# Designing a minibinder against a Caulobacter YCII-related protein

Our target is a YCII-related domain-containing protein from an unclassified Caulobacter, and we may be looking at just one domain of it.

Here is its sequence: MKYILMMQYPAAGGDVPSMDQWPQAAVQAHMEHLRLFREEFTTSGEMIVTHALAGPDDARFVRARQGAAPEVTDGPFPETKEFLAGYVIVDVDTAERAYYAASRWSEGPGPDGAPLNLPVEVRRIMWASGEDM

We start from this helical minibinder of 84 residues: DKERRFSLFLHFLSLFMLLDEMGEFPNRDEIFSAFREALQSGDDDTAEEVLRYLYDEFKDSSNSDVREAVQSLLDKFLEMRAEQ

The predicted pose of the binder on its target:
């Protein structure tokens, strides 16, 4: 069973410090946790893909217009204090295994070294048309 | 502005993770510290020097993801400078 895991990180200018404001040692510890997470699920054969996304200033919303060029607007919305930094696709035997993977990602160390415990959205992939899955 | 600098930092982290996994990252900690401090202090000359160094080191990498990452990061930074 394939699941997508999506975690939102704090954006700049919000009440929760964004990663650019953390002590350097805290950023490095968080990055090491992400490496260990990838290694664990790659070694188990459950990791399908993990992608880091460009920052929110690269985000665009595109809306079709009948008989015209598409509408392209900047994203995210001005009030947004979180952004999707990346996603993971796992192939696991049970939903509970997907929740375990999500919890491992969620508990990465924050600016004070304590687990962030940020929520991870877990959604089952019902079908896919991609080539390299 | 702060959003653009944050997005540049995230782009740099993605390149950093990619290079670190490849095991081809000399002076890793020094480069990380130099770029982060330059972004935080608004020292755009130092930030550009770091990104140009990374571009020169990795523009001919056998890994196409690395080649694309060093090019796009430098281009994004230069675009930000031009708009200031």
């Amino acid at each position: 069973m394939k699941y997508i895991l999506m975690m939102q990180y704090p954006a700049a200018g919000g009440d929760v410090p964004s990663m650019d404001q953390w002590p350097q040692a805290a950023v490095q510890a968080h990055m090491e946790h992400l490496r260990l997470f990838r290694e664990e699920f790659t070694t188990s054969g459950e990791m399908i893909v993990t992608h880091a996304l460009a920052g929110p200033d690269d985000a665009r919303f595109v809306r079709a217009r009948q008989g015209a060029a598409p509408e392209v607007t900047d994203g995210p919305f001005p009030e947004t204090k979180e952004f999707l930094a990346g996603y993971v696709i796992v192939d696991v035997d049970t939903a509970e295994r997907a929740y375990y993977a999500a919890s491992r990602w969620s508990e990465g160390p924050g600016p004070d070294g304590a687990p962030l415990n940020l929520p991870v959205e877990v959604r089952r992939i019902m079908w896919a048309s991609g080539e390299d899955m | 502005d702060k959003e653009r600098r944050f997005s540049l930092f995230l782009h740099f982290l993605s390149l950093f993770m990619l290079l670190d996994e490849m095991g081809e990252f000399p002076n890793r900690d020094e480069i990380f510290s130099a770029f982060r401090e330059a972004l935080q202090s608004g020292d755009d000359d130092t930030a550009e020097e770091v990104l140009r160094y990374l571009y020169d080191e990795f523009k001919d990498s056998s890994n196409s993801d690395v080649r694309e990452a060093v090019q796009s990061l430098l281009d994004k930074f230069l675009e930000m400078r031009a708009e200031q």

The site on the target takes in a stretch from Ser18 to Trp22, a helix bearing Gln24, Val27, Gln28, Met31 and Arg38, a strand residue, Phe83, and an acidic pair, Asp57 and Asp58. The binder meets it mainly with its first two helices.

Every structure and binding effect we discuss is computed, and none is measured in a laboratory. Each variant is built on the best design so far, the current lead, and its edits are kept only if it does better.

## Position 36 and the target's backbone

We begin with R36Y. The binder's Arg36 hydrogen-bonds to the backbone of target Asp20 and Trp22 and rests against Gln24. Seemingly, this variant's predicted affinity is higher than that of the starting design, so it becomes the current lead. Tyrosine keeps all those contacts, while binder Phe6, Phe9 and Phe32 gain packing on target Met19, Val27 and Gln28, respectively. A rigid ring may hold the same bonds while letting the helices settle more snugly.

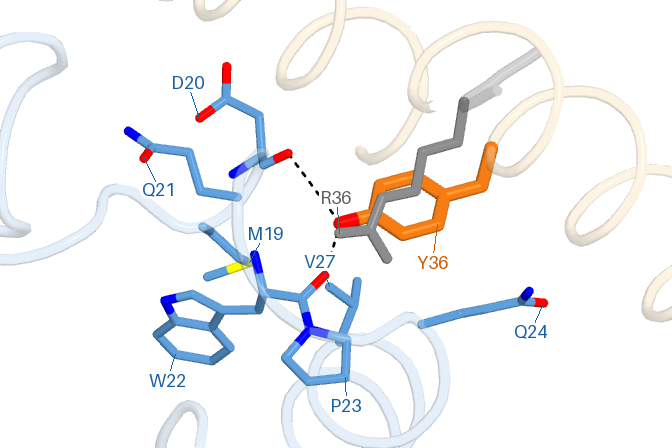
R36Y near target Asp20, Trp22 and Gln24, with the old side chain in gray, the new one in orange and target residues in blue. Only one of the repeated predictions is pictured each time, with dashes for its possible hydrogen bonds; only those that persist from model to model count as bonds in the text.

Y36D now replaces that tyrosine, with its two backbone partners, by aspartate. With Y36D in place, the binder is predicted to underperform the current lead. Asp36 bonds to target Gln24 but no longer to the backbone. It is probably too short, and it cannot donate a hydrogen bond to a carbonyl as arginine and tyrosine can.

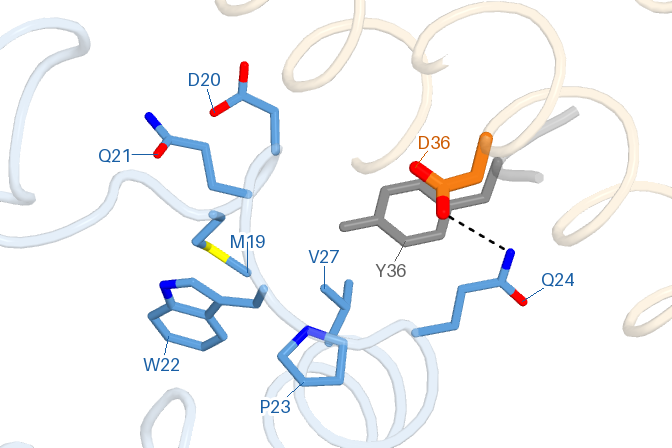
Y36D beside target Asp20, Trp22 and Gln24.

## Along the first helix

Next comes R4Q/S14T. Binder Arg4 only grazes target Asp57, and Ser14 only grazes Ala52. This variant is computed to be a better binder than the current lead, and both edits are carried forward. The new residues make equally faint contact, and a few interactions elsewhere disappear. The contacts don't explain the gain, and we cannot credit either edit alone.

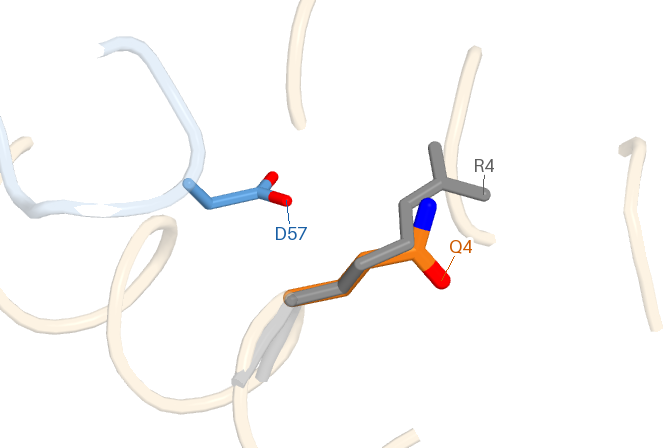
R4Q beside target Asp57.

D20E lengthens the binder's own Asp20, which brushes target Met31. The predicted affinity is lower than the current lead's. Glutamate reaches toward target Arg35 without forming a salt bridge, and nothing in the contacts clearly accounts for the loss.

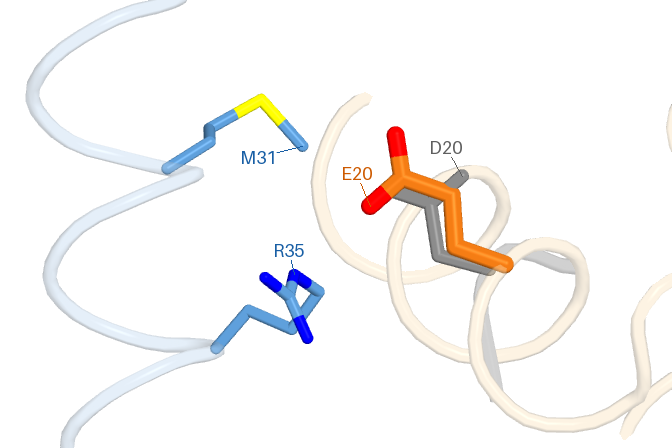
D20E with target Met31 and Arg35.

## The aromatic contacts

F9Y adds a hydroxyl to binder Phe9, which lies against target Met19, Asp20 and Val27. With it in place, the binder is expected to fall short of the current lead. Tyr9 retains only Asp20, and binder Phe6 comes away from target Ala12 and Ser18. A polar tip probably sits poorly among the nonpolar side chains here.

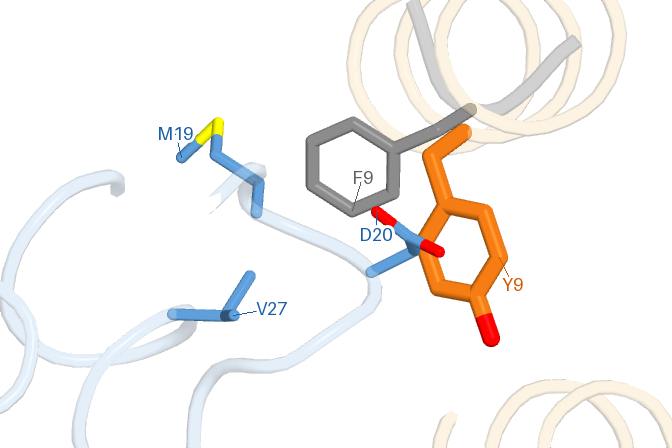
F9Y among target Met19, Asp20 and Val27.

F32M changes a ring on the second helix that covers target Gln24, Gln28 and Met31. This variant is modelled as a far worse binder than the current lead. Methionine holds only Gln28, and binder Tyr36 loses its bond to the backbone of target Asp20. A flexible chain apparently cannot replace the broad, flat face of the ring.

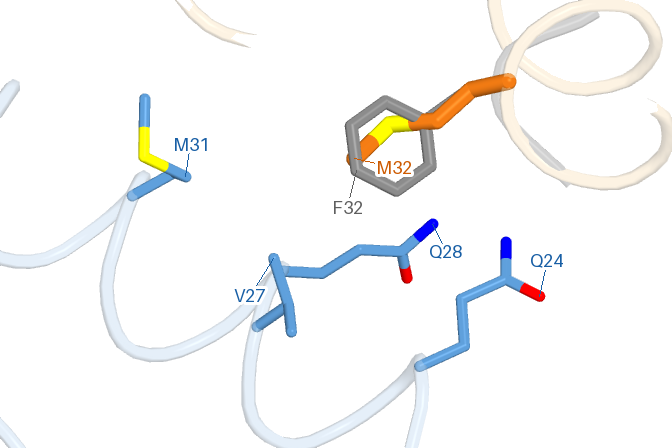
F32M facing target Gln24, Val27, Gln28 and Met31.

## Around the target's Arg38 and Asp20

E21D shortens binder Glu21, which forms a salt bridge with target Arg38. The computed affinity is higher than the current lead's, so we keep the edit. The bridge remains and no other contact changes. Perhaps the shorter side chain gives up less freedom in making the same pairing.

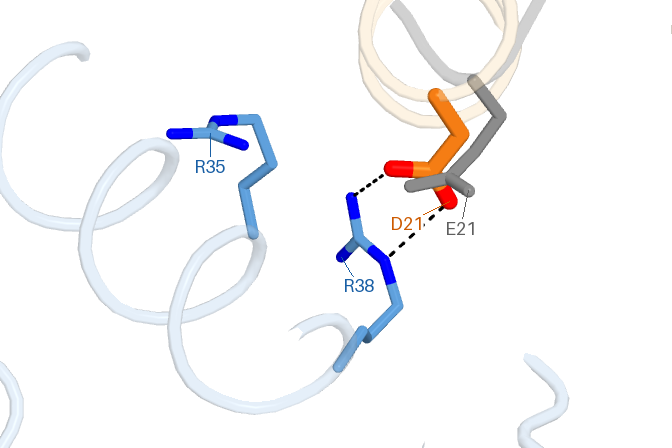
E21D near target Arg35 and Arg38.

Now take L39Y. Binder Leu39 has no lasting contact with the target. With L39Y in place, the binder is predicted to outperform the current lead, and it takes over that role. Tyr39 both hydrogen-bonds to target Asp20 and packs against it, and binder Tyr36 now leans on that residue too. Tyrosine seems to supply the reach, and a donor suited to an acidic partner.

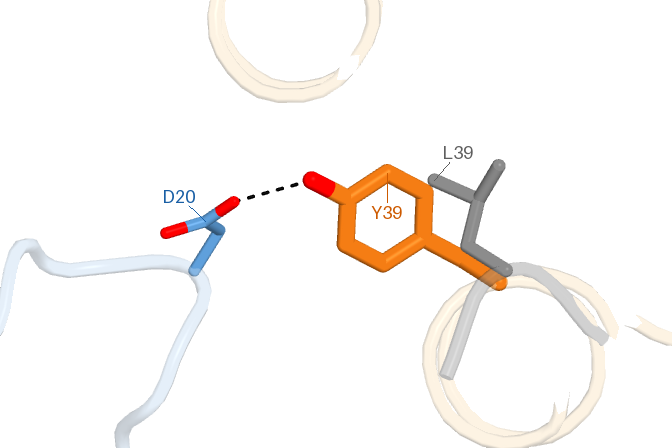
L39Y beside target Asp20.

Y39D swaps this tyrosine, bonded to target Asp20, for an acid. The variant is expected to bind less well than the current lead. Asp39 makes no stable contact, and binder Tyr36 loses its bonds to the backbone of target Met19 and Asp20. Short reach is a likely cause, possibly compounded by like charges.

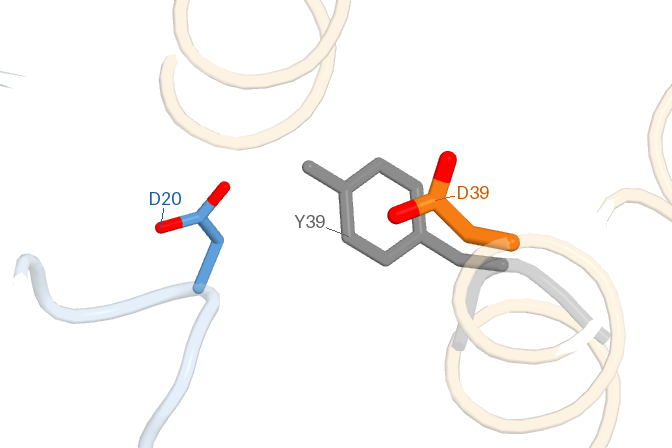
Y39D beside target Asp20.

## The surface from Ala12 to Trp22, and Phe83

F9L returns to the binder ring that touches target Met19, Asp20 and Val27. Its predicted affinity is below the current lead's. Leucine keeps the first two partners but misses Val27, and binder Phe6 again leaves target Ala12 and Ser18. Taken with tyrosine, this suggests that the position needs both the size and the nonpolar edge of phenylalanine.

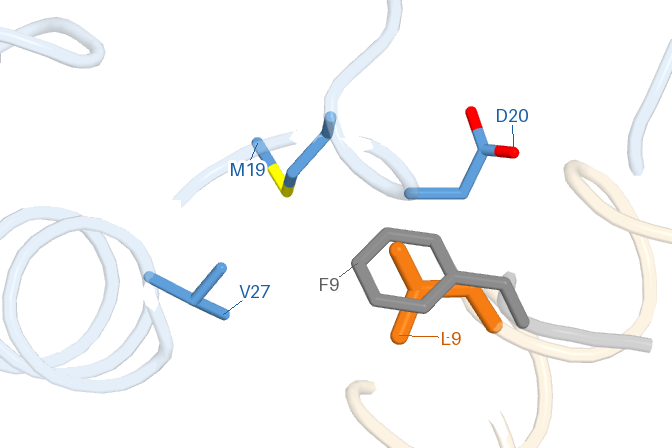
F9L among target Met19, Asp20 and Val27.

In F6I/L10M, we change binder Phe6, which spans target Ala12, Ser18, Asp20 and Phe83, and Leu10, which also meets Phe83. With both edits, the binder is computed to underperform the current lead. Ile6 rests on target Ser18 and Pro56, while Met10 merely skims its surroundings. Neither packs on Phe83, which may be the cost, though we cannot separate their effects.

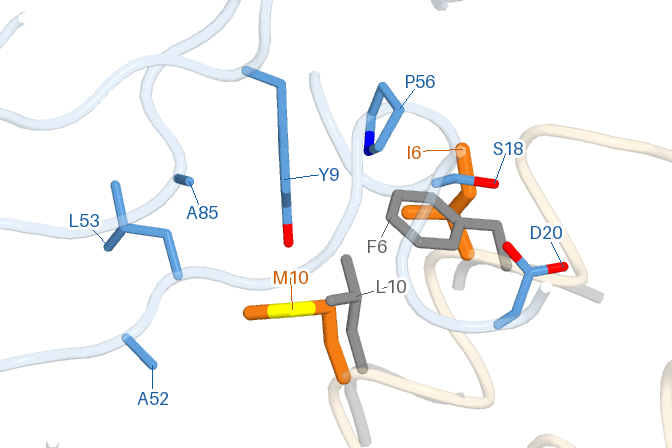
F6I/L10M near target Ser18, Asp20, Ala52 and Pro56.

Y39H puts a different ring in place of the tyrosine that holds target Asp20. This variant is predicted to be a weaker binder than the current lead. Histidine finds no consistent contact, and binder Tyr36 loses the same two backbone bonds as with Y39D. Since histidine can donate a hydrogen bond and usually carries no charge, reach looks like the shared problem.

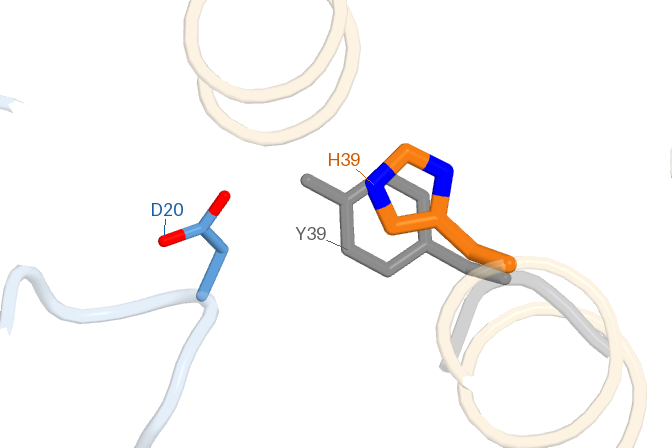
Y39H beside target Asp20.

Q40M alters binder Gln40, which in the current lead hydrogen-bonds to the backbone of target Asp20 and Trp22. The modelled affinity drops. Methionine only brushes Asp20, and two of binder Tyr36's backbone bonds go as well. The length is similar, so the amide is probably what matters.

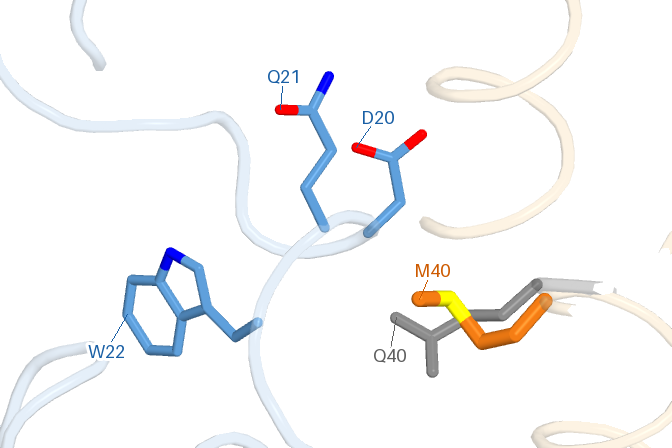
Q40M near target Asp20, Gln21 and Trp22.

F6K/F32Q replaces two binder rings, one over target Ala12, Ser18, Asp20 and Phe83, the other over Gln24, Gln28 and Met31. With this pair, the binder is predicted to fall far below the current lead. Lys6 keeps only Ser18, and Gln32 hardly reaches Gln28. Lost aromatic packing is the likely reason, although each edit's share is unknown.

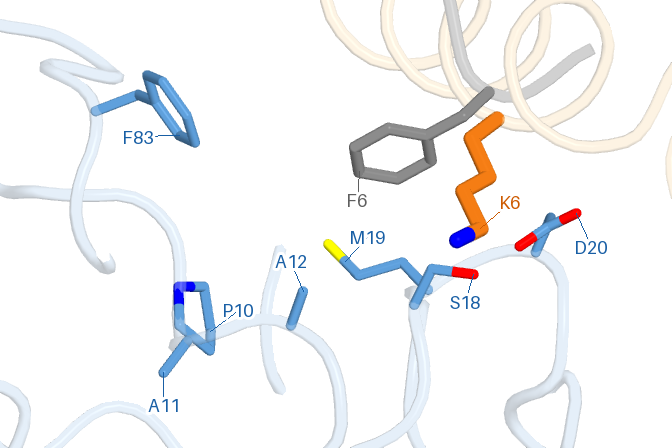
F6K near target Ala12, Ser18, Asp20 and Phe83.

## The two ends of the first helix

M17L changes binder Met17, which lies against target Arg38 and hydrogen-bonds to it through its own backbone. The variant is expected to bind about as well as the current lead, which stays in place. Leucine packs on target Met31 and Leu34 instead, plausibly an even trade.

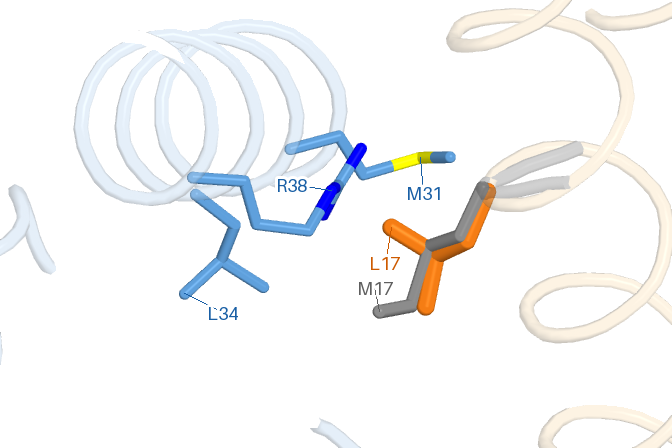
M17L with target Met31, Leu34 and Arg38.

E3T/D21N removes two binder charges: Glu3, close to the like-charged target Asp57, and Asp21, paired with Arg38. The predicted affinity is lower than the current lead's. Thr3 packs on target Asp57 and Phe77, while Asn21 keeps a hydrogen bond to Arg38. Losing the salt bridge may outweigh any relief from repulsion, but neither edit is tested alone.

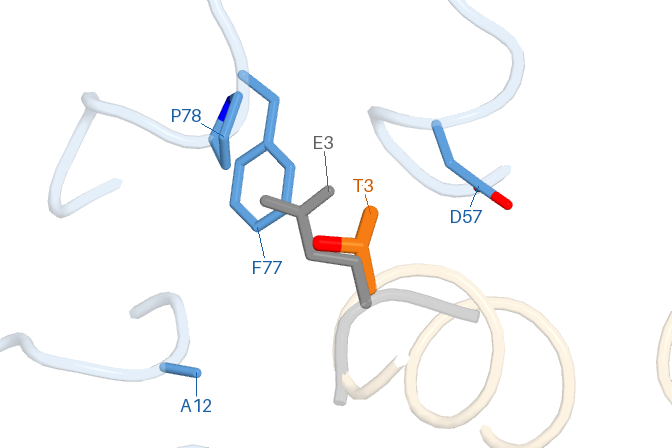
E3T near target Asp57 and Phe77.

## Packing on Phe83 and Gln28

L10H edits the binder leucine that rests on target Phe83. With L10H in place, the binder is computed to underperform the current lead by a wide margin. Histidine leaves Phe83, bonds to the backbone of target Leu53 and packs on Ala54, while binder Phe6 loses Ala12 and Asp20. One new hydrogen bond apparently cannot pay for the disturbed packing.

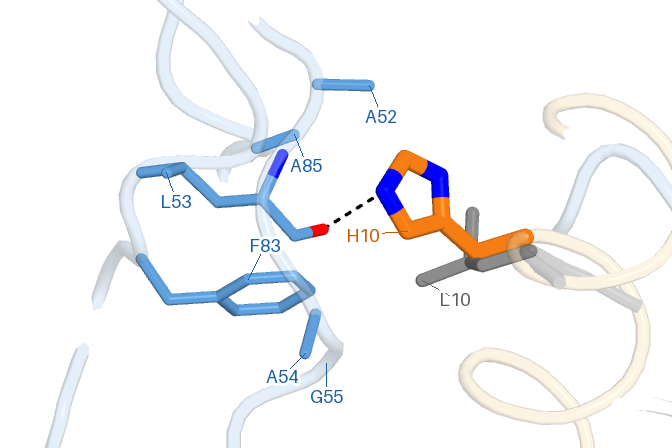
L10H near target Leu53, Ala54 and Phe83.

D29Y enlarges binder Asp29, which has only a glancing contact with target Gln28. This variant is predicted to be a much worse binder than the current lead. Tyrosine packs on Gln28, but binder Arg28 loses its bond to that residue, Phe32 leaves target Met31, and Gln40 releases the backbone of target Asp20. The added bulk may displace the second helix.

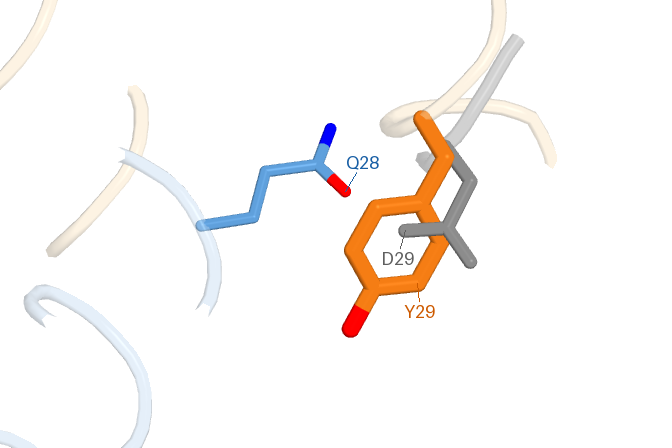
D29Y beside target Gln28.

F32Y adds a hydroxyl to the binder ring covering target Gln24, Gln28 and Met31. The expected affinity is lower than the current lead's. Tyr32 keeps both glutamines but loses Met31, and binder Tyr36 gives up two backbone bonds. The penalty is smaller than with methionine, suggesting that the ring helps but its tip should stay nonpolar.

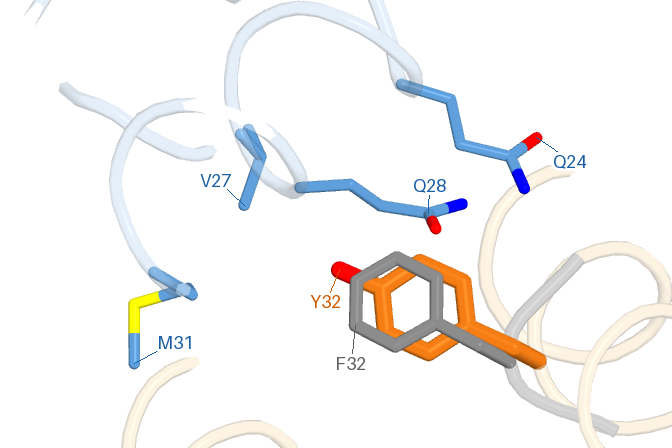
F32Y facing target Gln24, Val27, Gln28 and Met31.

## The resulting interface

The best design overall carries R4Q/S14T/E21D/R36Y/L39Y. It is predicted to bind far better than the starting design, and its interface is modelled with confidence.

Here is its sequence: DKEQRFSLFLHFLTLFMLLDDMGEFPNRDEIFSAFYEAYQSGDDDTAEEVLRYLYDEFKDSSNSDVREAVQSLLDKFLEMRAEQ

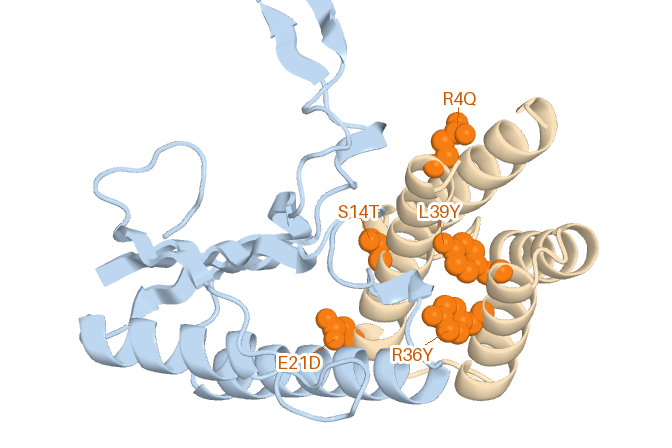
The whole final complex, with the target in pale blue, the binder in pale orange and side chains that differ from the start as orange spheres.

So what does this target want? The predictions favor a nonpolar core, with binder Phe6 and Leu10 against target Phe83, Phe9 against Met19 and Val27, and Phe32 across Gln24, Gln28 and Met31. The evidence for Phe6 comes only from paired edits.

Around target Asp20 and Trp22, they favor hydrogen-bond donors with enough reach: tyrosine at binder positions 36 and 39, and glutamine at 40. Opposite target Arg38, they favor an acid at binder position 21, preferably aspartate, while position 17 accepts methionine or leucine. Gln4 and Thr14 are favored as a pair, for reasons the contacts don't reveal.

The predictions argue against shrinking the binder's core rings or giving them hydroxyls, putting histidine at 10, using shorter side chains at 36 or 39, lengthening the acid at 20, and adding a bulky ring at 29. A new contact can cost several existing ones, so each edit has to be judged across the whole interface.